# A nanobody against a YdhG-like protein

The surface this nanobody covers on its target, a YdhG-like domain-containing protein from Bacteroidota, is mostly helical, with aromatic side chains set among acidic and polar ones. All structures and outcomes here reflect how a prediction model sees the interface, and none is a laboratory measurement.

Target sequence: MGKKGAMPIFETVDDYIANQSEEAQGVLQELRAIIKEAVPDALELPNYKVPSFTLIRETKPEQQIMIAAYAKFISFYPFPAVVEQFEDELKDYKHGKGSVSFPFNKPLPKELIIKMIQFRKDEISNLN

Starting nanobody: QVQLQESGGGLVQAGGSLRLSCAVSGSIFSIYVLGWYRQAPGKQREFVASITVGGLTFYRDSVKGRFTISRDNAKNTVYLQMNSLKPEDTAVYYCNALEMQRTPFSPVERYWGQGTQVTVSS

Co-folded model of the target and the binder:
Amino acid sequence: MGKKGAMPIFETVDDYIANQSEEAQGVLQELRAIIKEAVPDALELPNYKVPSFTLIRETKPEQQIMIAAYAKFISFYPFPAVVEQFEDELKDYKHGKGSVSFPFNKPLPKELIIKMIQFRKDEISNLN
Amino acid sequence: QVQLQESGGGLVQAGGSLRLSCAVSGSIFSIYVLGWYRQAPGKQREFVASITVGGLTFYRDSVKGRFTISRDNAKNTVYLQMNSLKPEDTAVYYCNALEMQRTPFSPVERYWGQGTQVTVSS
Repeated sequence: MGKKGAMPIFETVDDYIANQSEEAQGVLQELRAIIKEAVPDALELPNYKVPSFTLIRETKPEQQIMIAAYAKFISFYPFPAVVEQFEDELKDYKHGKGSVSFPFNKPLPKELIIKMIQFRKDEISNLN
Repeated sequence: QVQLQESGGGLVQAGGSLRLSCAVSGSIFSIYVLGWYRQAPGKQREFVASITVGGLTFYRDSVKGRFTISRDNAKNTVYLQMNSLKPEDTAVYYCNALEMQRTPFSPVERYWGQGTQVTVSS
């Protein structure tokens, strides 16, 4: 019951990043900075296995965006409606229903990431 | 359950302007994004512009500065003002609606109009 449920397996976003490969650490810090540029007051929280970012205070856990490091890419989890809205701009990136993969060997698409975050923030504010 | 009806298409000379309208009816309370896509003969459909209920707008790079999307929430209508039209803008323009996603696992529902032809002559 305890730590397998909603309990985080790391203490802070800094701790999460520090435990990744050197290559992943660099890309994670870059993505983190883009999120903070788009939403300067975003809250960084652990969410079980991955960092999450609360874009609007009092946001429900199910509305948080998340990021995760893998061996050769970072996954960005902005919700399915975001992926659908930006499908044309995402055609050159591997993406799932609510996730986008950013491979380490390509620069992060900063302007696109900012638009995706702005869209998600606007969506959350209209859910009431 | 959502219906979209475009109007305002037509034939115009290069450099001219057109204003497209799209009336939205039916189960409209769940619609979060209204927008426009276009498809030229032999090409894939492409995004043009969109606007959220809150007024946040997005544009295809090739139309930025020439096209303006707006919405009138009281009339449930979205507009696309198209200025400085080029022959490359010739296409069928489709109104599009996207439902608000309330949970990460909800289906994303998208609705399309029948389209309106825009032809820009050189």

Each mutant is compared with the parent sequence, the best design so far. Target residues are always identified as such; all others belong to the nanobody, whose binding loops are CDR1, CDR2 and CDR3.

## Around target E84 and Q85

What does L to N at position 98, in CDR3, do?

Result: The predicted effect is negative. L98 rests against target E84, whereas the more polar asparagine finds no steady partner. Elsewhere, some contacts form, but Y32 loses its hold on target F119 and its hydrogen bond to target D122.

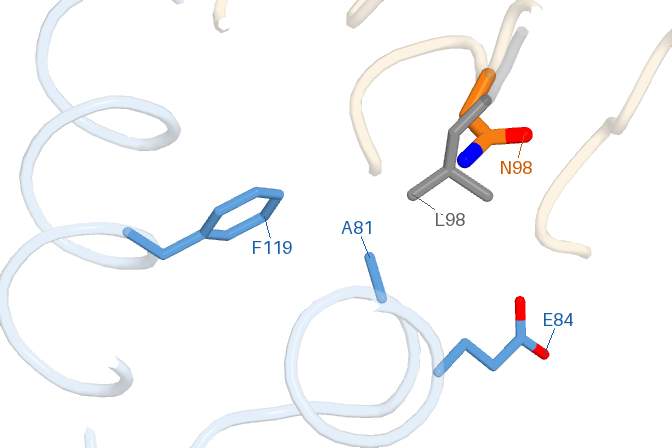
L to N at position 98, with the old side chain gray, the new one orange, and target A81, E84 and F119 blue. Each close-up shows one of several predicted models, with close polar atoms joined by dashes; some don't hold up in repeat predictions, and the text doesn't count them.

How does S to G at position 50, in CDR2, fare?

Result: This substitution has a negative predicted effect. Glycine lacks the serine hydroxyl, and the hydrogen bond to target Q85 disappears. F58 also trades target F86 and K115 for target Q85, which may add to the cost.

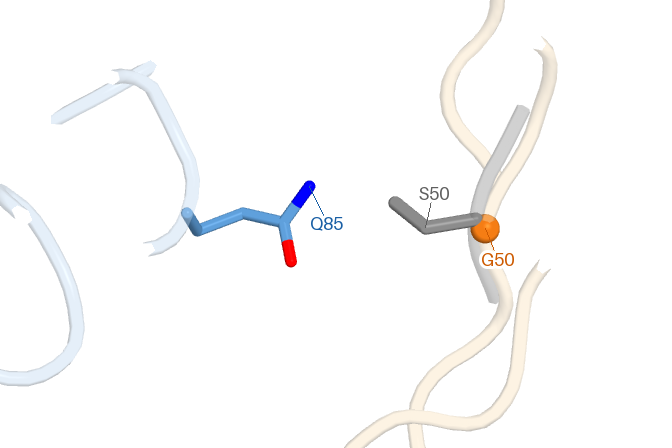
S to G at position 50, beside target Q85.

## Across the binding loops

What follows from Y to K at position 32, L to F at position 56 and S to Q at position 106, one in each loop?

Result: The predicted effect is strongly negative. In the parent sequence, Y32 engages target F119, D122 and E123, L56 meets target Q118 and D122, and S106 grazes target K97. The mutant cannot be placed reliably, and no single substitution can be blamed.

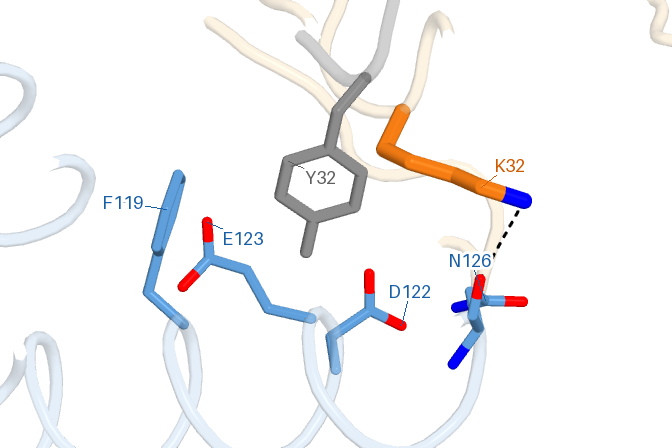
Y to K at position 32, near target F119, D122, E123 and N126.

What about S to N at position 50, with M to H at position 100 and Q to I at position 101 in CDR3?

Result: Together they have a strongly negative predicted effect. Originally, S50 bonds to target Q85, M100 lies against target N126 and L127, and Q101 hydrogen-bonds to target A81 and E123. Isoleucine's side chain cannot form hydrogen bonds, a possible factor, but the mutant's placement is too uncertain to tell.

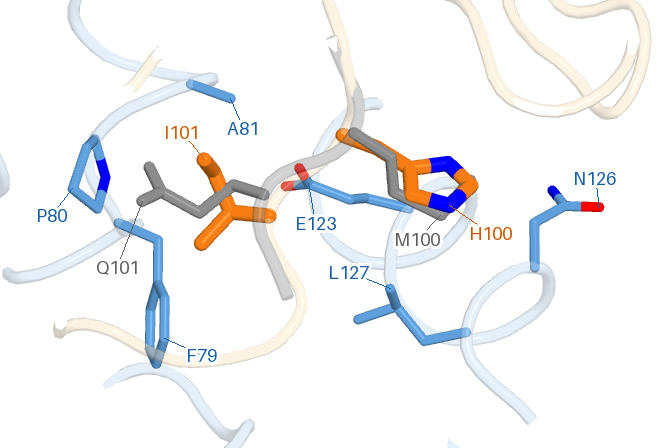
Q to I at position 101 and M to H at position 100, with target P80, A81, E123, N126 and L127.

How does F to D at position 58, in CDR2, combine with F to E at position 105 and S to W at position 106, in CDR3?

Result: The predicted effect is large and negative. F58 nestles against target F86, K115 and F119, while F105 and S106 only brush target K97. No dependable complex emerges for the mutant. Putting a charge into an aromatic patch is a plausible cause, though it is not tested alone.

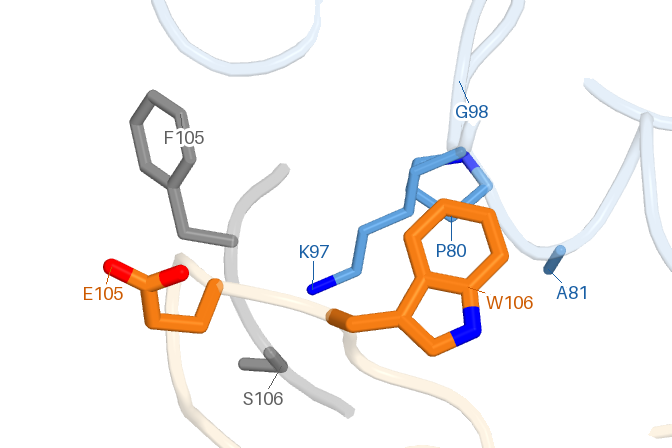
S to W at position 106 and F to E at position 105, overlaid on the parent's pose near target P80, A81, K97 and G98.

## The aromatic patch and the neighboring helix

What happens with F to Q at position 58?

Result: This mutant's predicted effect is strongly negative. Glutamine still touches target F86 and hydrogen-bonds to target Q85 and E89, but gives up target K115 and F119. Polar bonds seem a poor exchange for the ring's broad nonpolar surface.

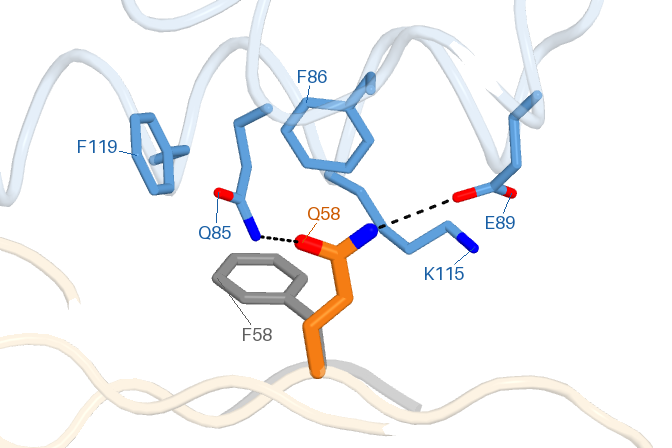
F to Q at position 58, among target Q85, F86, E89, K115 and F119.

What does R to Q at position 110, in CDR3, change?

Result: A negative effect is predicted. R110 forms a salt bridge with target E84 and bonds to its backbone. Glutamine still touches and hydrogen-bonds to that residue, so the missing positive charge probably matters.

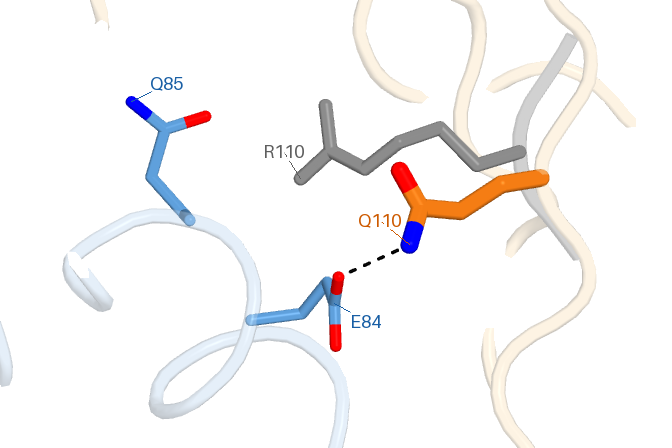
R to Q at position 110, beside target E84 and Q85.

How does F to L at position 58 compare with the parent sequence?

Result: The predicted effect is strongly negative. Leucine keeps target F86 and F119 but exchanges target K115 for target Q85. Taken with the glutamine mutant, this suggests that the site favors a large, flat ring, beyond hydrophobicity alone.

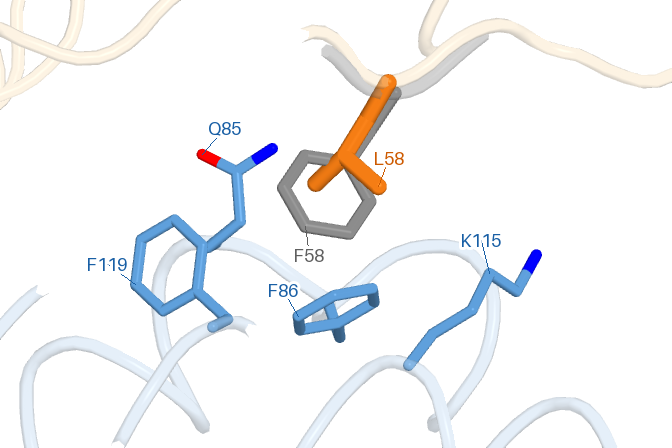
F to L at position 58, among target Q85, F86, K115 and F119.

What comes of V to D at position 108, in CDR3?

Result: It has a large negative predicted effect. V108 sits against target P80 and E84, and the mutant has no trustworthy docked arrangement. Aspartate may both sacrifice nonpolar contact and repel the target's glutamate.

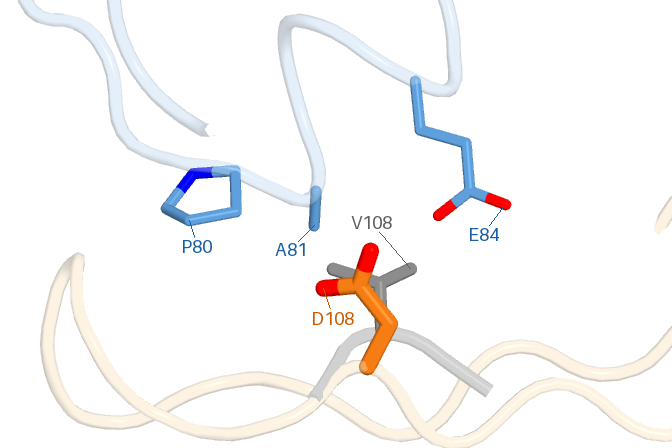
V to D at position 108, near target P80, A81 and E84.

## CDR1 and the target's C-terminal helix

What does I to N at position 31, in CDR1, do?

Result: The predicted effect is positive, and this mutant becomes the parent sequence. Neither residue steadily touches the target, so direct contact does not explain the gain. The loops may settle differently: the backbones of G54 and Q101 gain hydrogen bonds to target D122 and R120, respectively, and M100 reaches target E123. Meanwhile, Y32 releases target F119 and its bond to target D122.

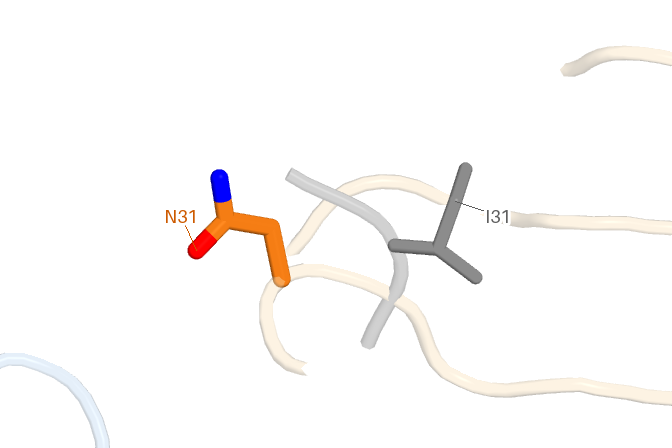
I to N at position 31, with no target residue close enough to draw.

How does L to T at position 56, in CDR2, fare?

Result: Here the predicted effect is strongly negative. L56 now leans on target Q118; threonine instead hydrogen-bonds to target D122. The shorter, polar side chain apparently cannot replace leucine's packing.

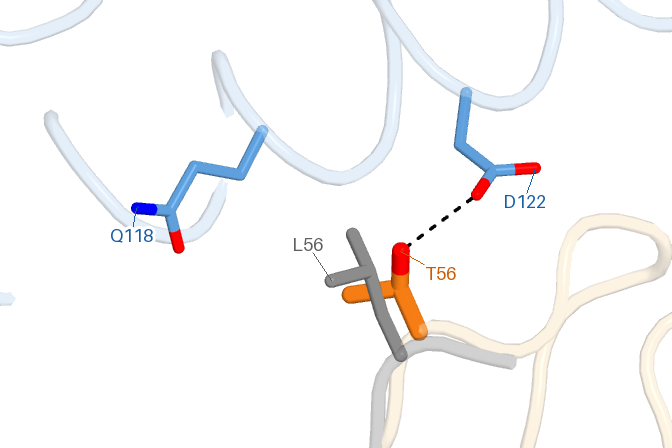
L to T at position 56, beside target Q118 and D122.

What about M to I at position 100, in CDR3?

Result: With a positive predicted effect, this substitution is carried forward. Both residues contact target E123, N126 and L127, so the partners alone offer no explanation. The less flexible isoleucine may fit that surface more snugly.

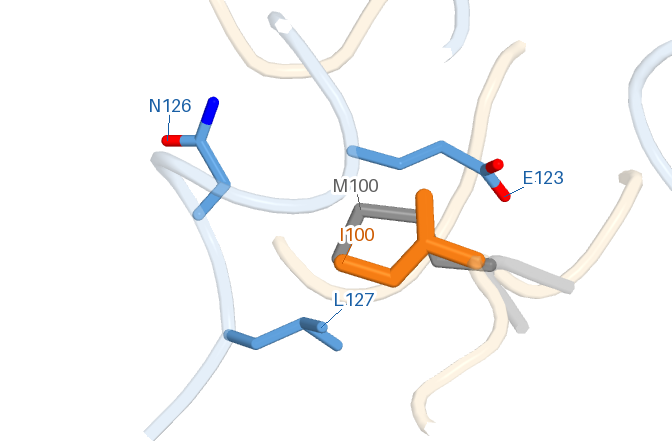
M to I at position 100, against target E123, N126 and L127.

What happens with R to W at position 102, in CDR3?

Result: A strongly negative effect is predicted. Tryptophan keeps arginine's contact with target L127, reaches target Q63 and adds a backbone hydrogen bond to target R120, while L98 loses target A81. These changes do not readily explain the drop; the ring's bulk or the lost charge may be responsible.

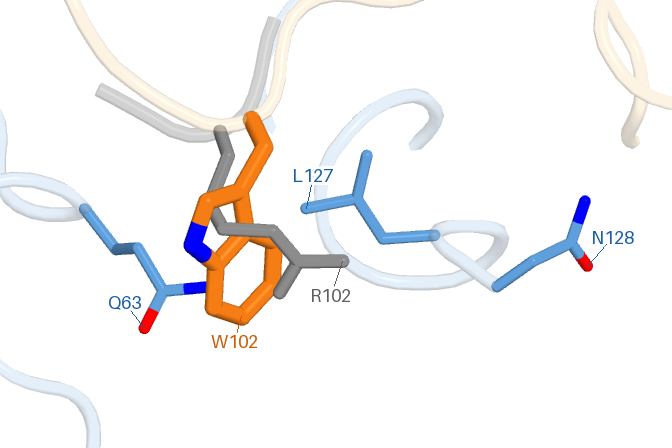
R to W at position 102, near target Q63, L127 and N128.

## The center and edges of the interface

What follows from V to G at position 33, S to K at position 50 and L to P at position 98?

Result: Their combined predicted effect is strongly negative. The original residues meet target F119, Q85 and A81, respectively, and the mutant cannot be positioned with confidence. Glycine removes packing surface, lysine adds bulk and charge, and proline constrains the backbone; any could contribute.

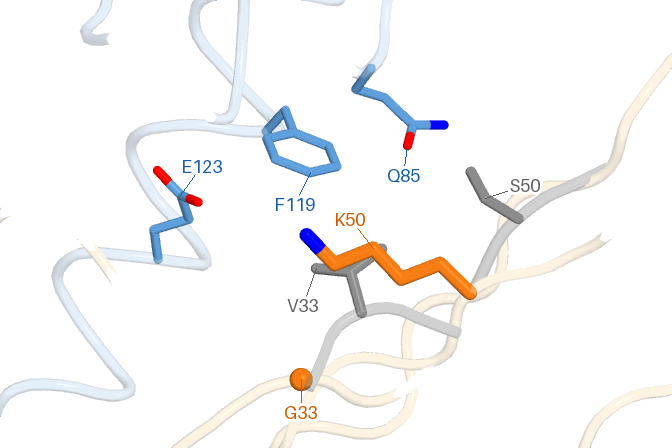
S to K at position 50 and V to G at position 33, with target Q85, F119 and E123.

What does L to Y at position 56 do?

Result: Its predicted effect is negative. Tyrosine lies against target D122 instead of target Q118. Threonine also loses that contact, suggesting that leucine's size and shape suit this spot.

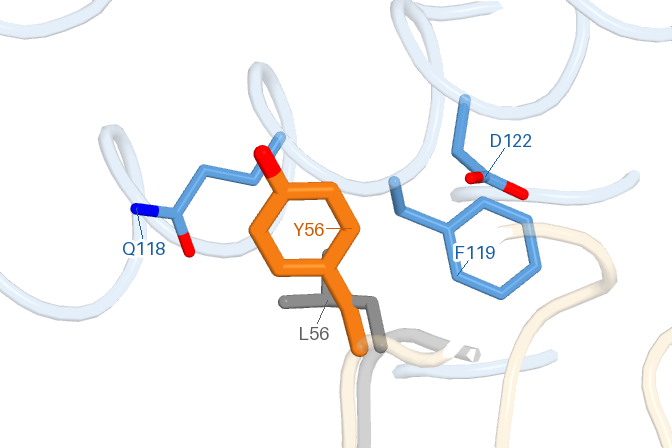
L to Y at position 56, near target Q118, F119 and D122.

How does S to E at position 106, in CDR3, fare?

Result: The predicted effect is about neutral, and the parent sequence stays as it is. Neither residue has a lasting target contact, so the added charge probably faces solvent.

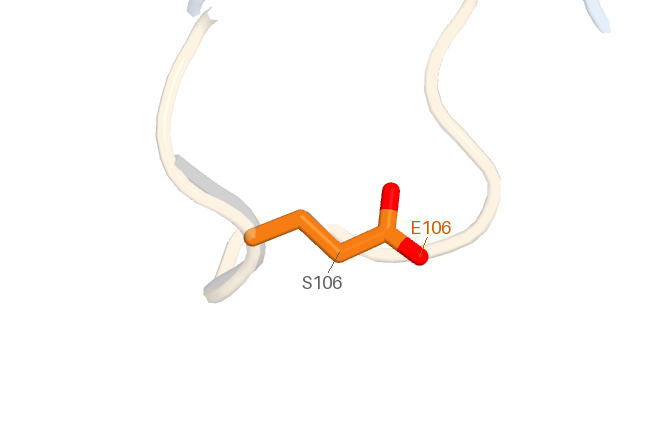
S to E at position 106, with no target residue near enough to show.

What comes of E to R at position 99, P to Y at position 104 and S to E at position 106, all in CDR3?

Result: The predicted effect is positive, and all three are kept. P104 touches only target F79, whereas tyrosine spreads across target M1, Y77, F79, P80 and G98. Position 99 still just skims target A81 and E123, position 106 stays free, and L98 regains target E84. The tyrosine's broad packing is a plausible explanation, but no mutant isolates it.

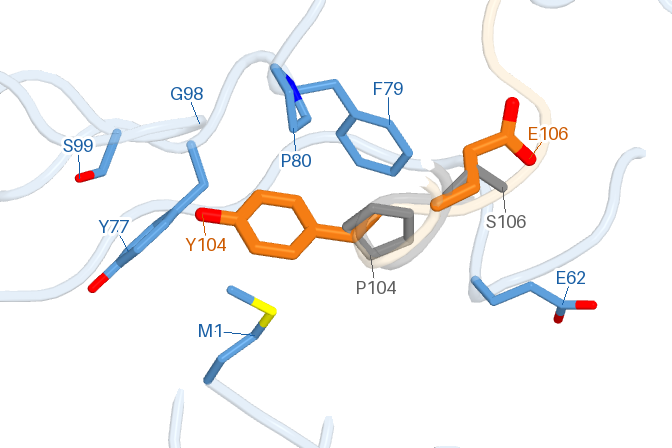
P to Y at position 104 and S to E at position 106, with target M1, Y77, F79, P80 and G98.

## The whole interface

The best design carries N31, R99, I100, Y104 and E106. Relative to the start, their predicted effect is strongly positive, and the interface is modelled with confidence.

Final nanobody: QVQLQESGGGLVQAGGSLRLSCAVSGSIFSNYVLGWYRQAPGKQREFVASITVGGLTFYRDSVKGRFTISRDNAKNTVYLQMNSLKPEDTAVYYCNALRIQRTYFEPVERYWGQGTQVTVSS

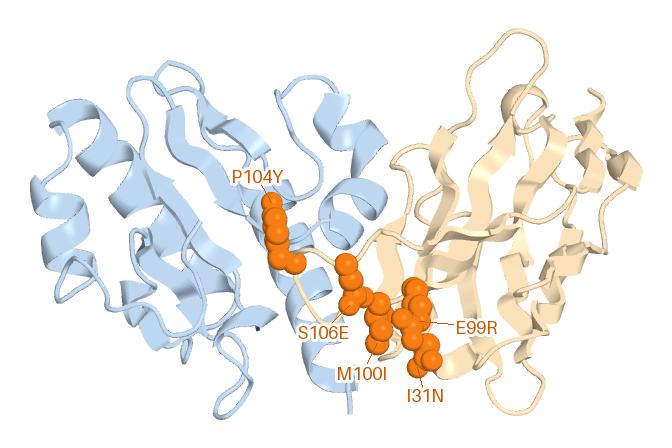
The final complex, with the target pale blue, the nanobody pale orange and the substituted side chains as orange spheres.

For this target, the predictions favor an aromatic F58 against target F86, K115 and F119, supported by aliphatic side chains: L56 at target Q118, L98 at target A81 and E84, I100 at target E123, N126 and L127, and V108 at target P80 and E84. They also favor a serine at position 50 to bond with target Q85 and a positive charge at position 110 to pair with target E84. N31 appears to help indirectly. Y104, covering the region around target F79, and the hydrogen-bonding Q101 belong to the favored interface, although neither is tested alone.

The predictions argue against polar replacements at positions 56, 58 and 98, leucine at 58, an acid at 108, and bulky rings at 56 or 102. They favor preserving well-fitted packing over trading it for new hydrogen bonds.